Designing a minibinder for a Rhodococcus head-tail adaptor protein

The binder covers a patch of strands and loops on the head-tail adaptor protein of an unclassified Rhodococcus, a surface that mixes nonpolar side chains with acidic ones.

The target sequence, possibly one domain of the protein: MVAGYTSMIEIERPVITRDSYGNDVIDWDDAELTPVPLPVSMQPLSQTESGENEFRQTVTTGYRVISQAGVDIDVLDTDRVRWAGQSYDVTQIGRWPHPMILNAVHHIEIQLEKVTG

The starting binder, a helical design of 66 residues: ESELERLLEKMIEALRQGDIPLAQRYNKEIHDYYYNYVPPGSRAARRIVRRAFRLMEEALERAEQQ

Predicted starting complex, target first:
């Protein structure tokens, strides 16, 4: 597979409020969308929806977002990523140090799971 | 701000010429200018940033289909 940086994403950051019982409520309707200015690579982690679930069922898919060299992204594990009209939950964030530039991030990897429903 | 409008015009011209790398550089300049110099709450400025984002997205999708 040719790894291209051709996908544009946005970081979807929710508003956290409290309900009448004192519980934190995550409000996605008013979430702030912050565009990521440089393209990323979106790599599928699962192909289940393409192979064995052809008859109309929605399947959860995962993606790995890989930033360009030298690029970091302001993302939290409580955020979602919006890509191609779909929202994805952030499940893991890994930052990889630059092998040749001291104290620099080479890139960030963000693992995503498609939001169901 | 007129600087964001100037950058957007340059980005649009780069896209019209099919110069995807140049358009990407202008999109990044728009983003950086907005987050470094534009006070929070400017709807006009945010609209420019989001339009540049959509233009870049559409251009990259087209380039993938060539």
């Amino acid at each position: 597979m040719v790894a291209g940086y051709t996908s544009m994403i946005e970081i979807e950051r929710p508003v956290i409020t409290r309900d009448s019982y004192g519980n934190d409520v995550i409000d996605w309707d008013d979430a702030e969308l912050t565009p990521v200015p440089l393209p990323v690579s979106m790599q599928p982690l699962s192909q289940t929806e393409s192979g064995e679930n052809e008859f109309r069922q929605t399947v959860t898919t995962g993606y790995r977002v890989i930033s360009q060299a030298g690029v970091d992204i302001d993302v939290l594990d409580t955020d979602r990523v919006r890509w191609a009209g779909q929202s994805y939950d952030v499940t893991q964030i890994g930052r990889w140090p630059h092998p040749m530039i001291l104290n620099a991030v080479h890139h960030i990897e963000i693992q995503l799971e498609k939001v169901t429903g | 701000e007129s600087e964001l409008e100037r950058l957007l015009e340059k980005m649009i011209e780069a896209l019209r010429q099919g110069d995807i790398p140049l358009a990407q550089r202008y999109n990044k300049e728009i983003h950086d200018y907005y987050y470094n110099y534009v006070p929070p709450g400017s709807r006009a400025a945010r609209r420019i940033v989001r339009r540049a984002f959509r233009l870049m997205e559409e251009a990259l999708e087209r380039a993938e289909q060539q």

All structures and changes in binding here are computed, and none has been checked by experiment. Each mutant is made from, and compared with, the best design so far, called the reference. Mutations are always in the binder, and target residues are identified as such.

1. Would Q to M at position 24, K to L at position 28 and H to A at position 31 improve on the reference? No, the prediction is a setback. All three remove polar groups from helix 2. Neither the starting design nor this mutant has a reliable placement on the target, so contacts cannot explain the loss.

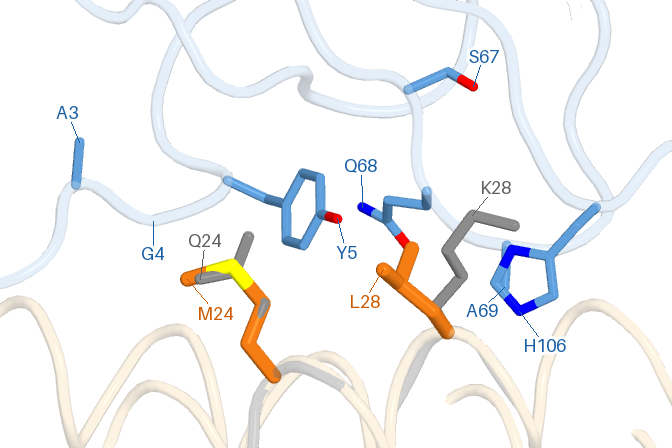
Q to M at position 24 and K to L at position 28 near target Y5, Q68 and A69, with the old binder laid onto the new pose (old side chains gray, new ones orange, target residues blue). These views use one predicted model apiece and draw its polar contacts as dashes; the text follows the consensus of the predictions, so the two can differ.

2. What does L to Q at position 60 do to binding? It weakens predicted binding. The placement remains uncertain, though the result suggests that this helix 3 position prefers a nonpolar side chain to an amide.

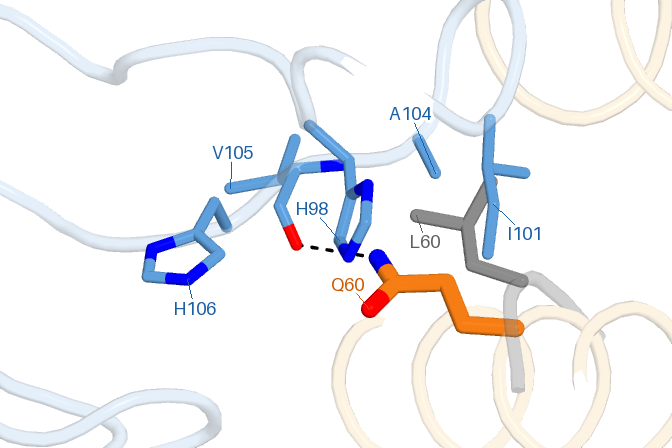
L to Q at position 60 near target H98, I101 and V105, with the old binder laid onto the new pose.

3. Does E to I at position 64 loosen the binder's hold? No, the predicted hold is about the same. Removing this charge near the end of helix 3 leaves the pose unresolved.

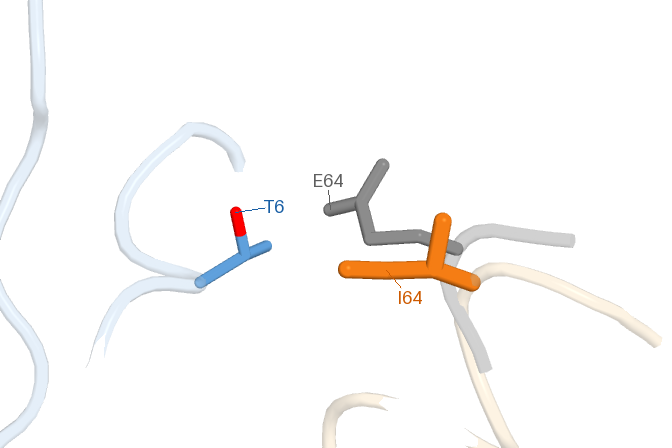
E to I at position 64, with target T6.

4. Would Q to A at position 24 make a better design? No, it is a predicted setback. Shortening this helix 2 side chain may remove useful reach, but there is no dependable pose to check that against.

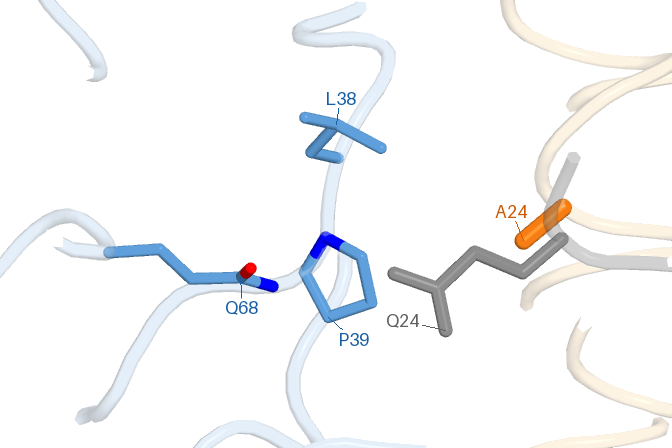
Q to A at position 24, with target L38, P39 and Q68.

5. How does R to M at position 50 affect binding? Binding is predicted to weaken. Methionine keeps a long side chain on helix 3 but lacks the positive charge, which may matter on a partly acidic surface. The pose is still uncertain.

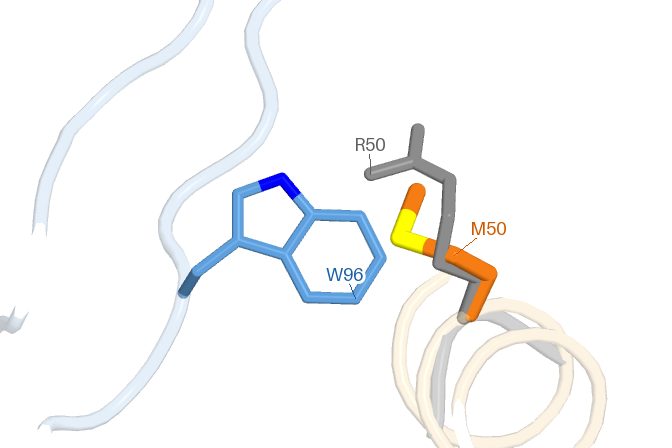
R to M at position 50 near target W96, with the old binder laid onto the new pose.

6. Does L to F at position 60 reduce the hold? No, the computed hold is essentially unaffected. No clear pose emerges, but tolerance of phenylalanine, unlike glutamine, fits a preference for nonpolar residues here.

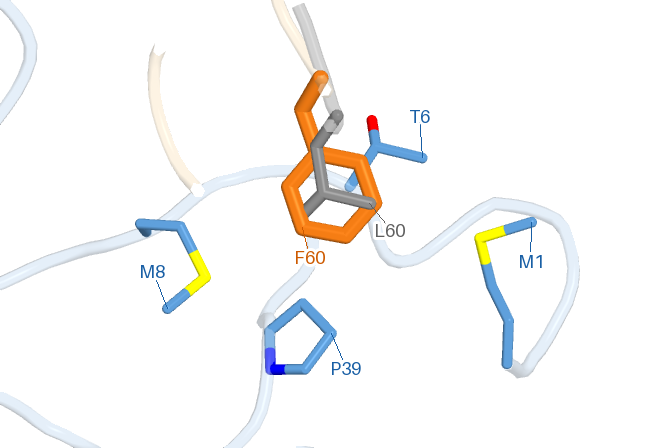
L to F at position 60, with target M1, T6, M8 and P39.

7. Would V to L at position 49 improve on the reference? Yes, it is a predicted improvement. The binder now has a well-defined pose, with L49 on helix 3 resting against target P35. Leucine's extra length plausibly helps it meet the proline ring. This mutant becomes the reference.

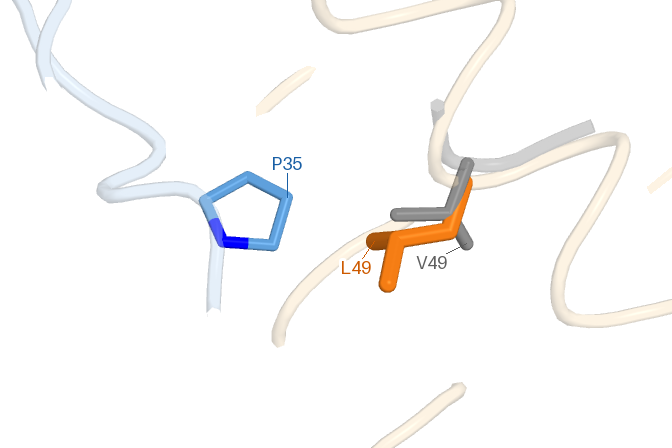
V to L at position 49, with target P35.

8. What do R to A at position 46, M to V at position 56 and E to L at position 57 do to binding? They greatly weaken predicted binding. In the reference, R46 hydrogen-bonds to the backbone of target L33, while M56 and E57 lie against target M8. With these three helix 3 residues replaced, the defined pose disappears, and the blame cannot be divided among them.

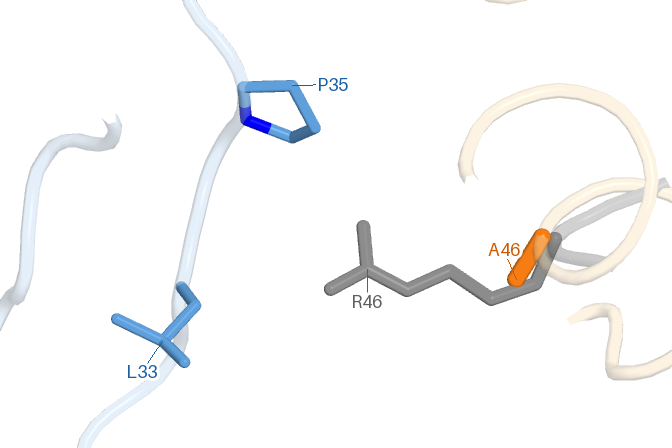
R to A at position 46 near target L33 and P35, with the mutant laid onto the earlier design's pose.

9. Does Y to N at position 35 loosen the hold? Yes, the predicted hold is far weaker. Y35 on helix 2 lies against target T34, and with asparagine the binder no longer docks reliably. The small amide probably cannot replace the ring's broad surface.

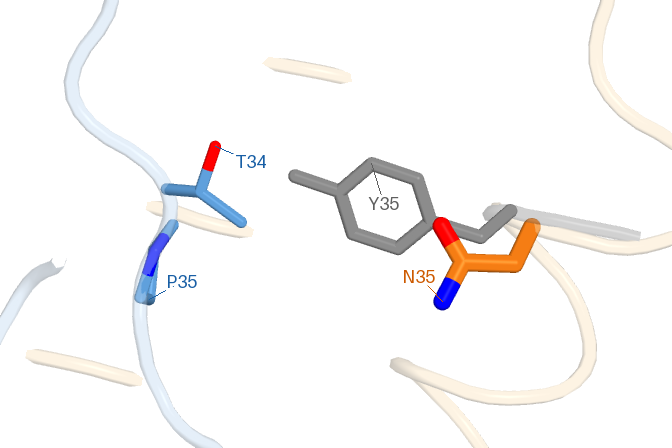
Y to N at position 35 near target T34 and P35, with the mutant laid onto the earlier design's pose.

10. Would R to K at position 50 be a step forward? No, it is predicted to be a lateral change. R50 forms a salt bridge with target E10, which lysine only grazes. Given the loss with methionine, positive charge may matter more than the exact geometry.

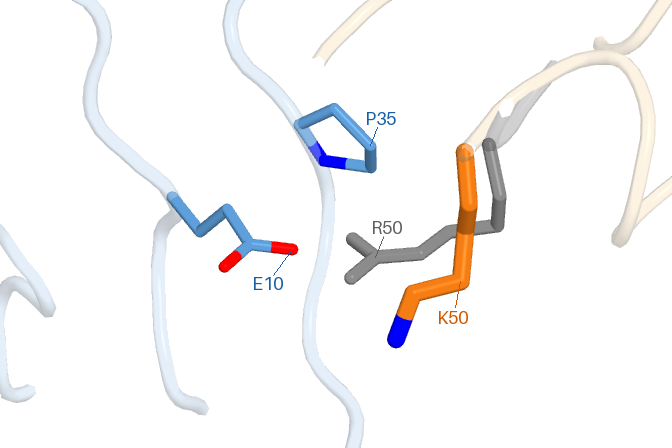
R to K at position 50, with target E10 and P35.

11. What does N to S at position 27 do to binding? It greatly strengthens predicted binding. Both side chains hydrogen-bond to the backbone of target P37, but the pose shifts, perhaps because the smaller serine lets helix 2 settle differently. Binder K28 leaves target P37 to lie against target G70 and V71, hydrogen-bonding to the G70 backbone. Binder Q24 loses its contact with target P39, and binder H31 its bond to the target P35 backbone. This mutant becomes the reference.

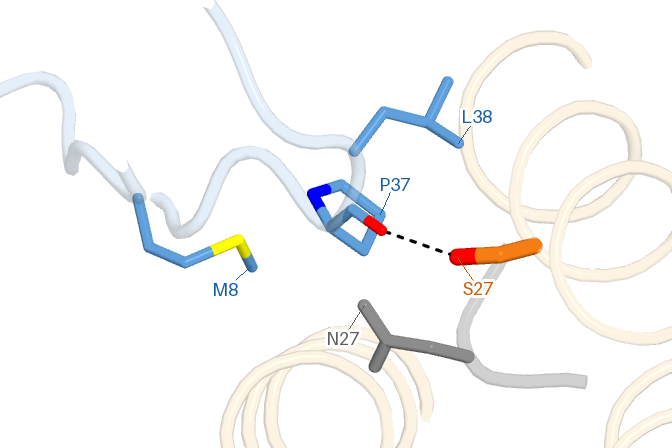
N to S at position 27, with target M8, P37 and L38.

12. Do Y to R at position 34, Y to F at position 35 and L to Y at position 49 reduce the hold? Yes, the modelled hold is reduced. Where Y34 only brushes target T34, R34 lies against it and forms a salt bridge with target D74, but also approaches the like-charged target R13. F35 still covers target D72, I73 and D74, but lacks the hydroxyl that bonds to D72. Y49 makes little of leucine's contact with target P35 and P37, and binder R46 stops packing against target E32. Any of these losses could contribute.

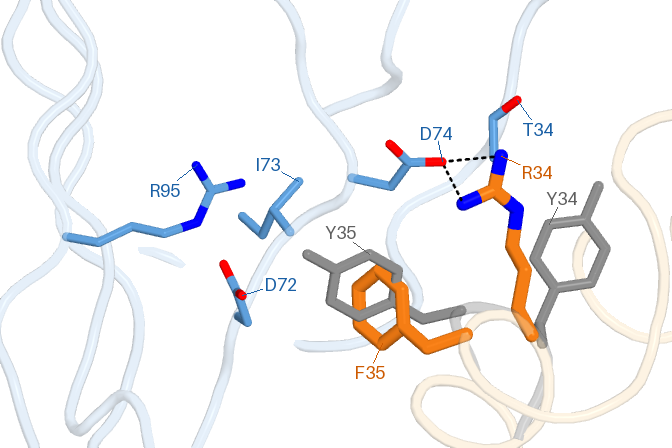
Y to F at position 35 and Y to R at position 34, with target T34, D72, I73 and D74.

13. Would E to R at position 9, K to R at position 28 and Y to E at position 37 improve on the reference? Yes, an improvement is predicted. Position 9 on helix 1 and position 37 on helix 2 have no lasting target contact before or after. R28 keeps lysine's contact with target L38, but trades target G70 and V71 for hydrogen bonds to target Q68 and the A69 backbone. Arginine's multiple donors may suit this loop, though no mutant tests it alone. All three mutations enter the reference.

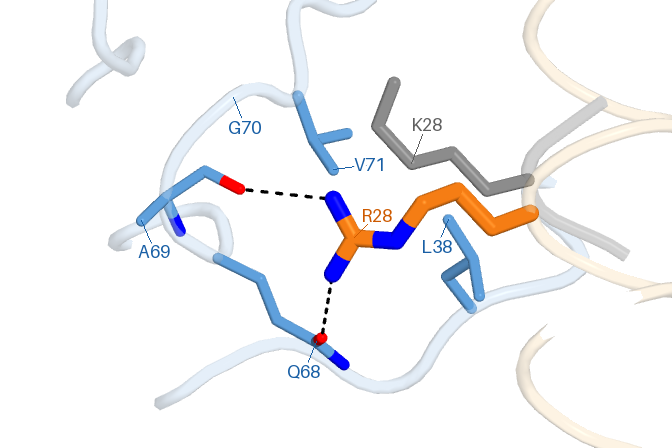
K to R at position 28, with target L38, Q68, A69, G70 and V71.

14. How does P to E at position 21 affect binding? Predicted binding holds steady. Neither residue at this helix 2 position keeps contact with the target. Binder R28 exchanges its bond to the target A69 backbone for contact with target V71, and the reference stays.

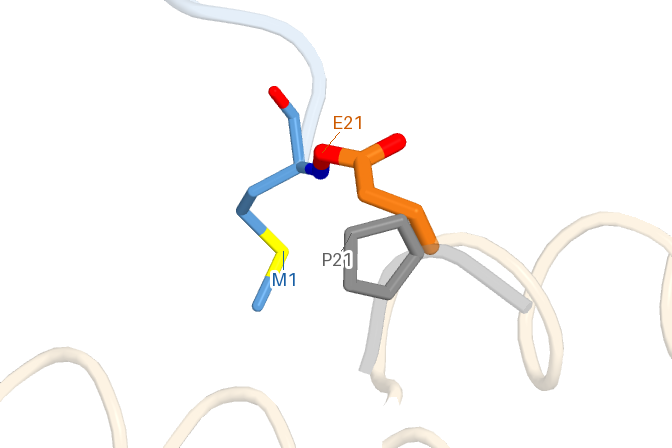
P to E at position 21, with target M1.

15. Do R to E at position 9, L to V at position 49 and R to Y at position 50 loosen the hold? Yes, the predicted hold is much weaker. Position 9 stays clear of the target, and V49 still touches target P35 and P37. Y50 keeps the contact with target P35, packs against target E10 and hydrogen-bonds to it and to the target L33 backbone, but the salt bridge is gone. Hydrogen bonds from binder Q24 to target Q68 and binder R46 to target T34 also vanish. The lost charge and shorter valine both fit earlier results, but their effects are not separated here.

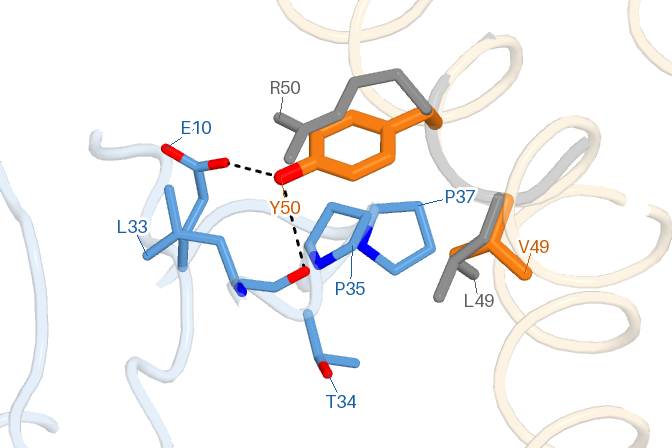
R to Y at position 50 and L to V at position 49, with target E10, L33, P35 and P37.

16. Would S to I at position 27 make a better design? No, it is a large predicted setback. Isoleucine presses against target P37 and L38 but cannot make serine's hydrogen bond to the P37 backbone. Since asparagine makes that bond and also trails serine, the position seems to need both small size and a donor.

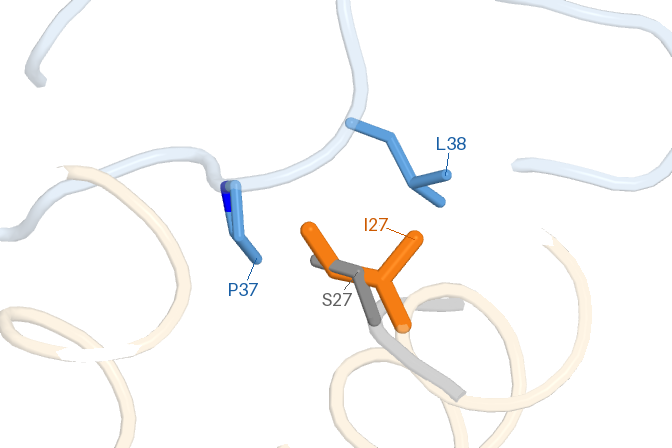
S to I at position 27, with target P37 and L38.

17. What does Y to F at position 34 do to binding? Nothing notable is predicted. Tyrosine only skims target T34 and phenylalanine makes no lasting contact, so the hydroxyl appears dispensable. The reference is kept.

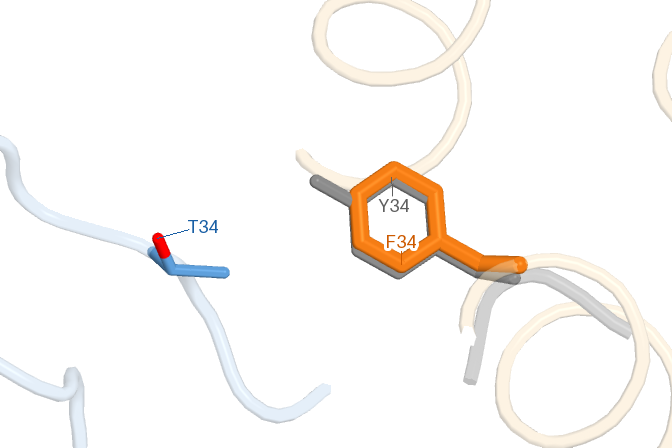
Y to F at position 34, with target T34.

18. Does Q to M at position 24 reduce the hold? No, the computed hold is about the same. A hydrogen bond to target Q68 gives way to packing against target M1, apparently an even trade, and the reference is unchanged.

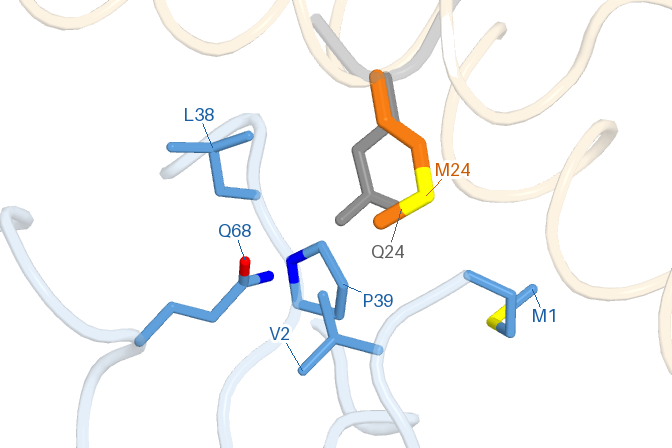
Q to M at position 24, with target M1, V2, L38, P39 and Q68.

The best design overall is mutant 13, which is predicted to bind far better than the start and has a well-defined modelled interface. It carries R9, S27, R28, E37 and L49.

Its sequence: ESELERLLRKMIEALRQGDIPLAQRYSREIHDYYYNEVPPGSRAARRILRRAFRLMEEALERAEQQ

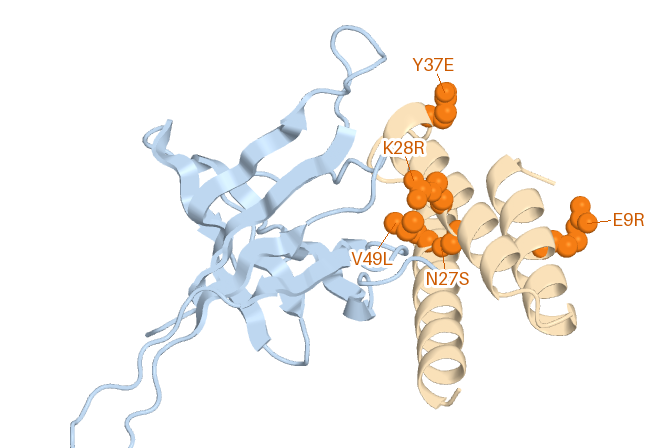
The final complex, with the target pale blue, the binder pale orange and the side chains that differ from the start as orange spheres.

On helix 3, the predictions favor nonpolar side chains over the target's methionines and prolines. Binder L49 covers target P35 and P37, while F53, never mutated, spans target M8 to E10 and P35 to P37. Binder M56, E57 and L60 gather around target M8, and position 60 accepts phenylalanine. Positive charges meet the acidic residues alongside: binder R46 pairs with target E32, and position 50, where lysine also serves, faces target E10.

On helix 2, they favor a small hydrogen-bond donor at position 27 for the target P37 backbone, and probably arginine at 28 for target Q68 and A69. Position 24 suits a long side chain, glutamine or methionine, and position 35 suits tyrosine, which ends up against target D74. Binder I20 rests on target M1, and binder H31 covers target P37 and L38 while bonding to the D72 backbone.

The predictions argue against alanine at binder position 24, bulk at 27, asparagine at 35, valine at 49, loss of positive charge at 50, glutamine at 60, and replacing R46, M56 and E57 together.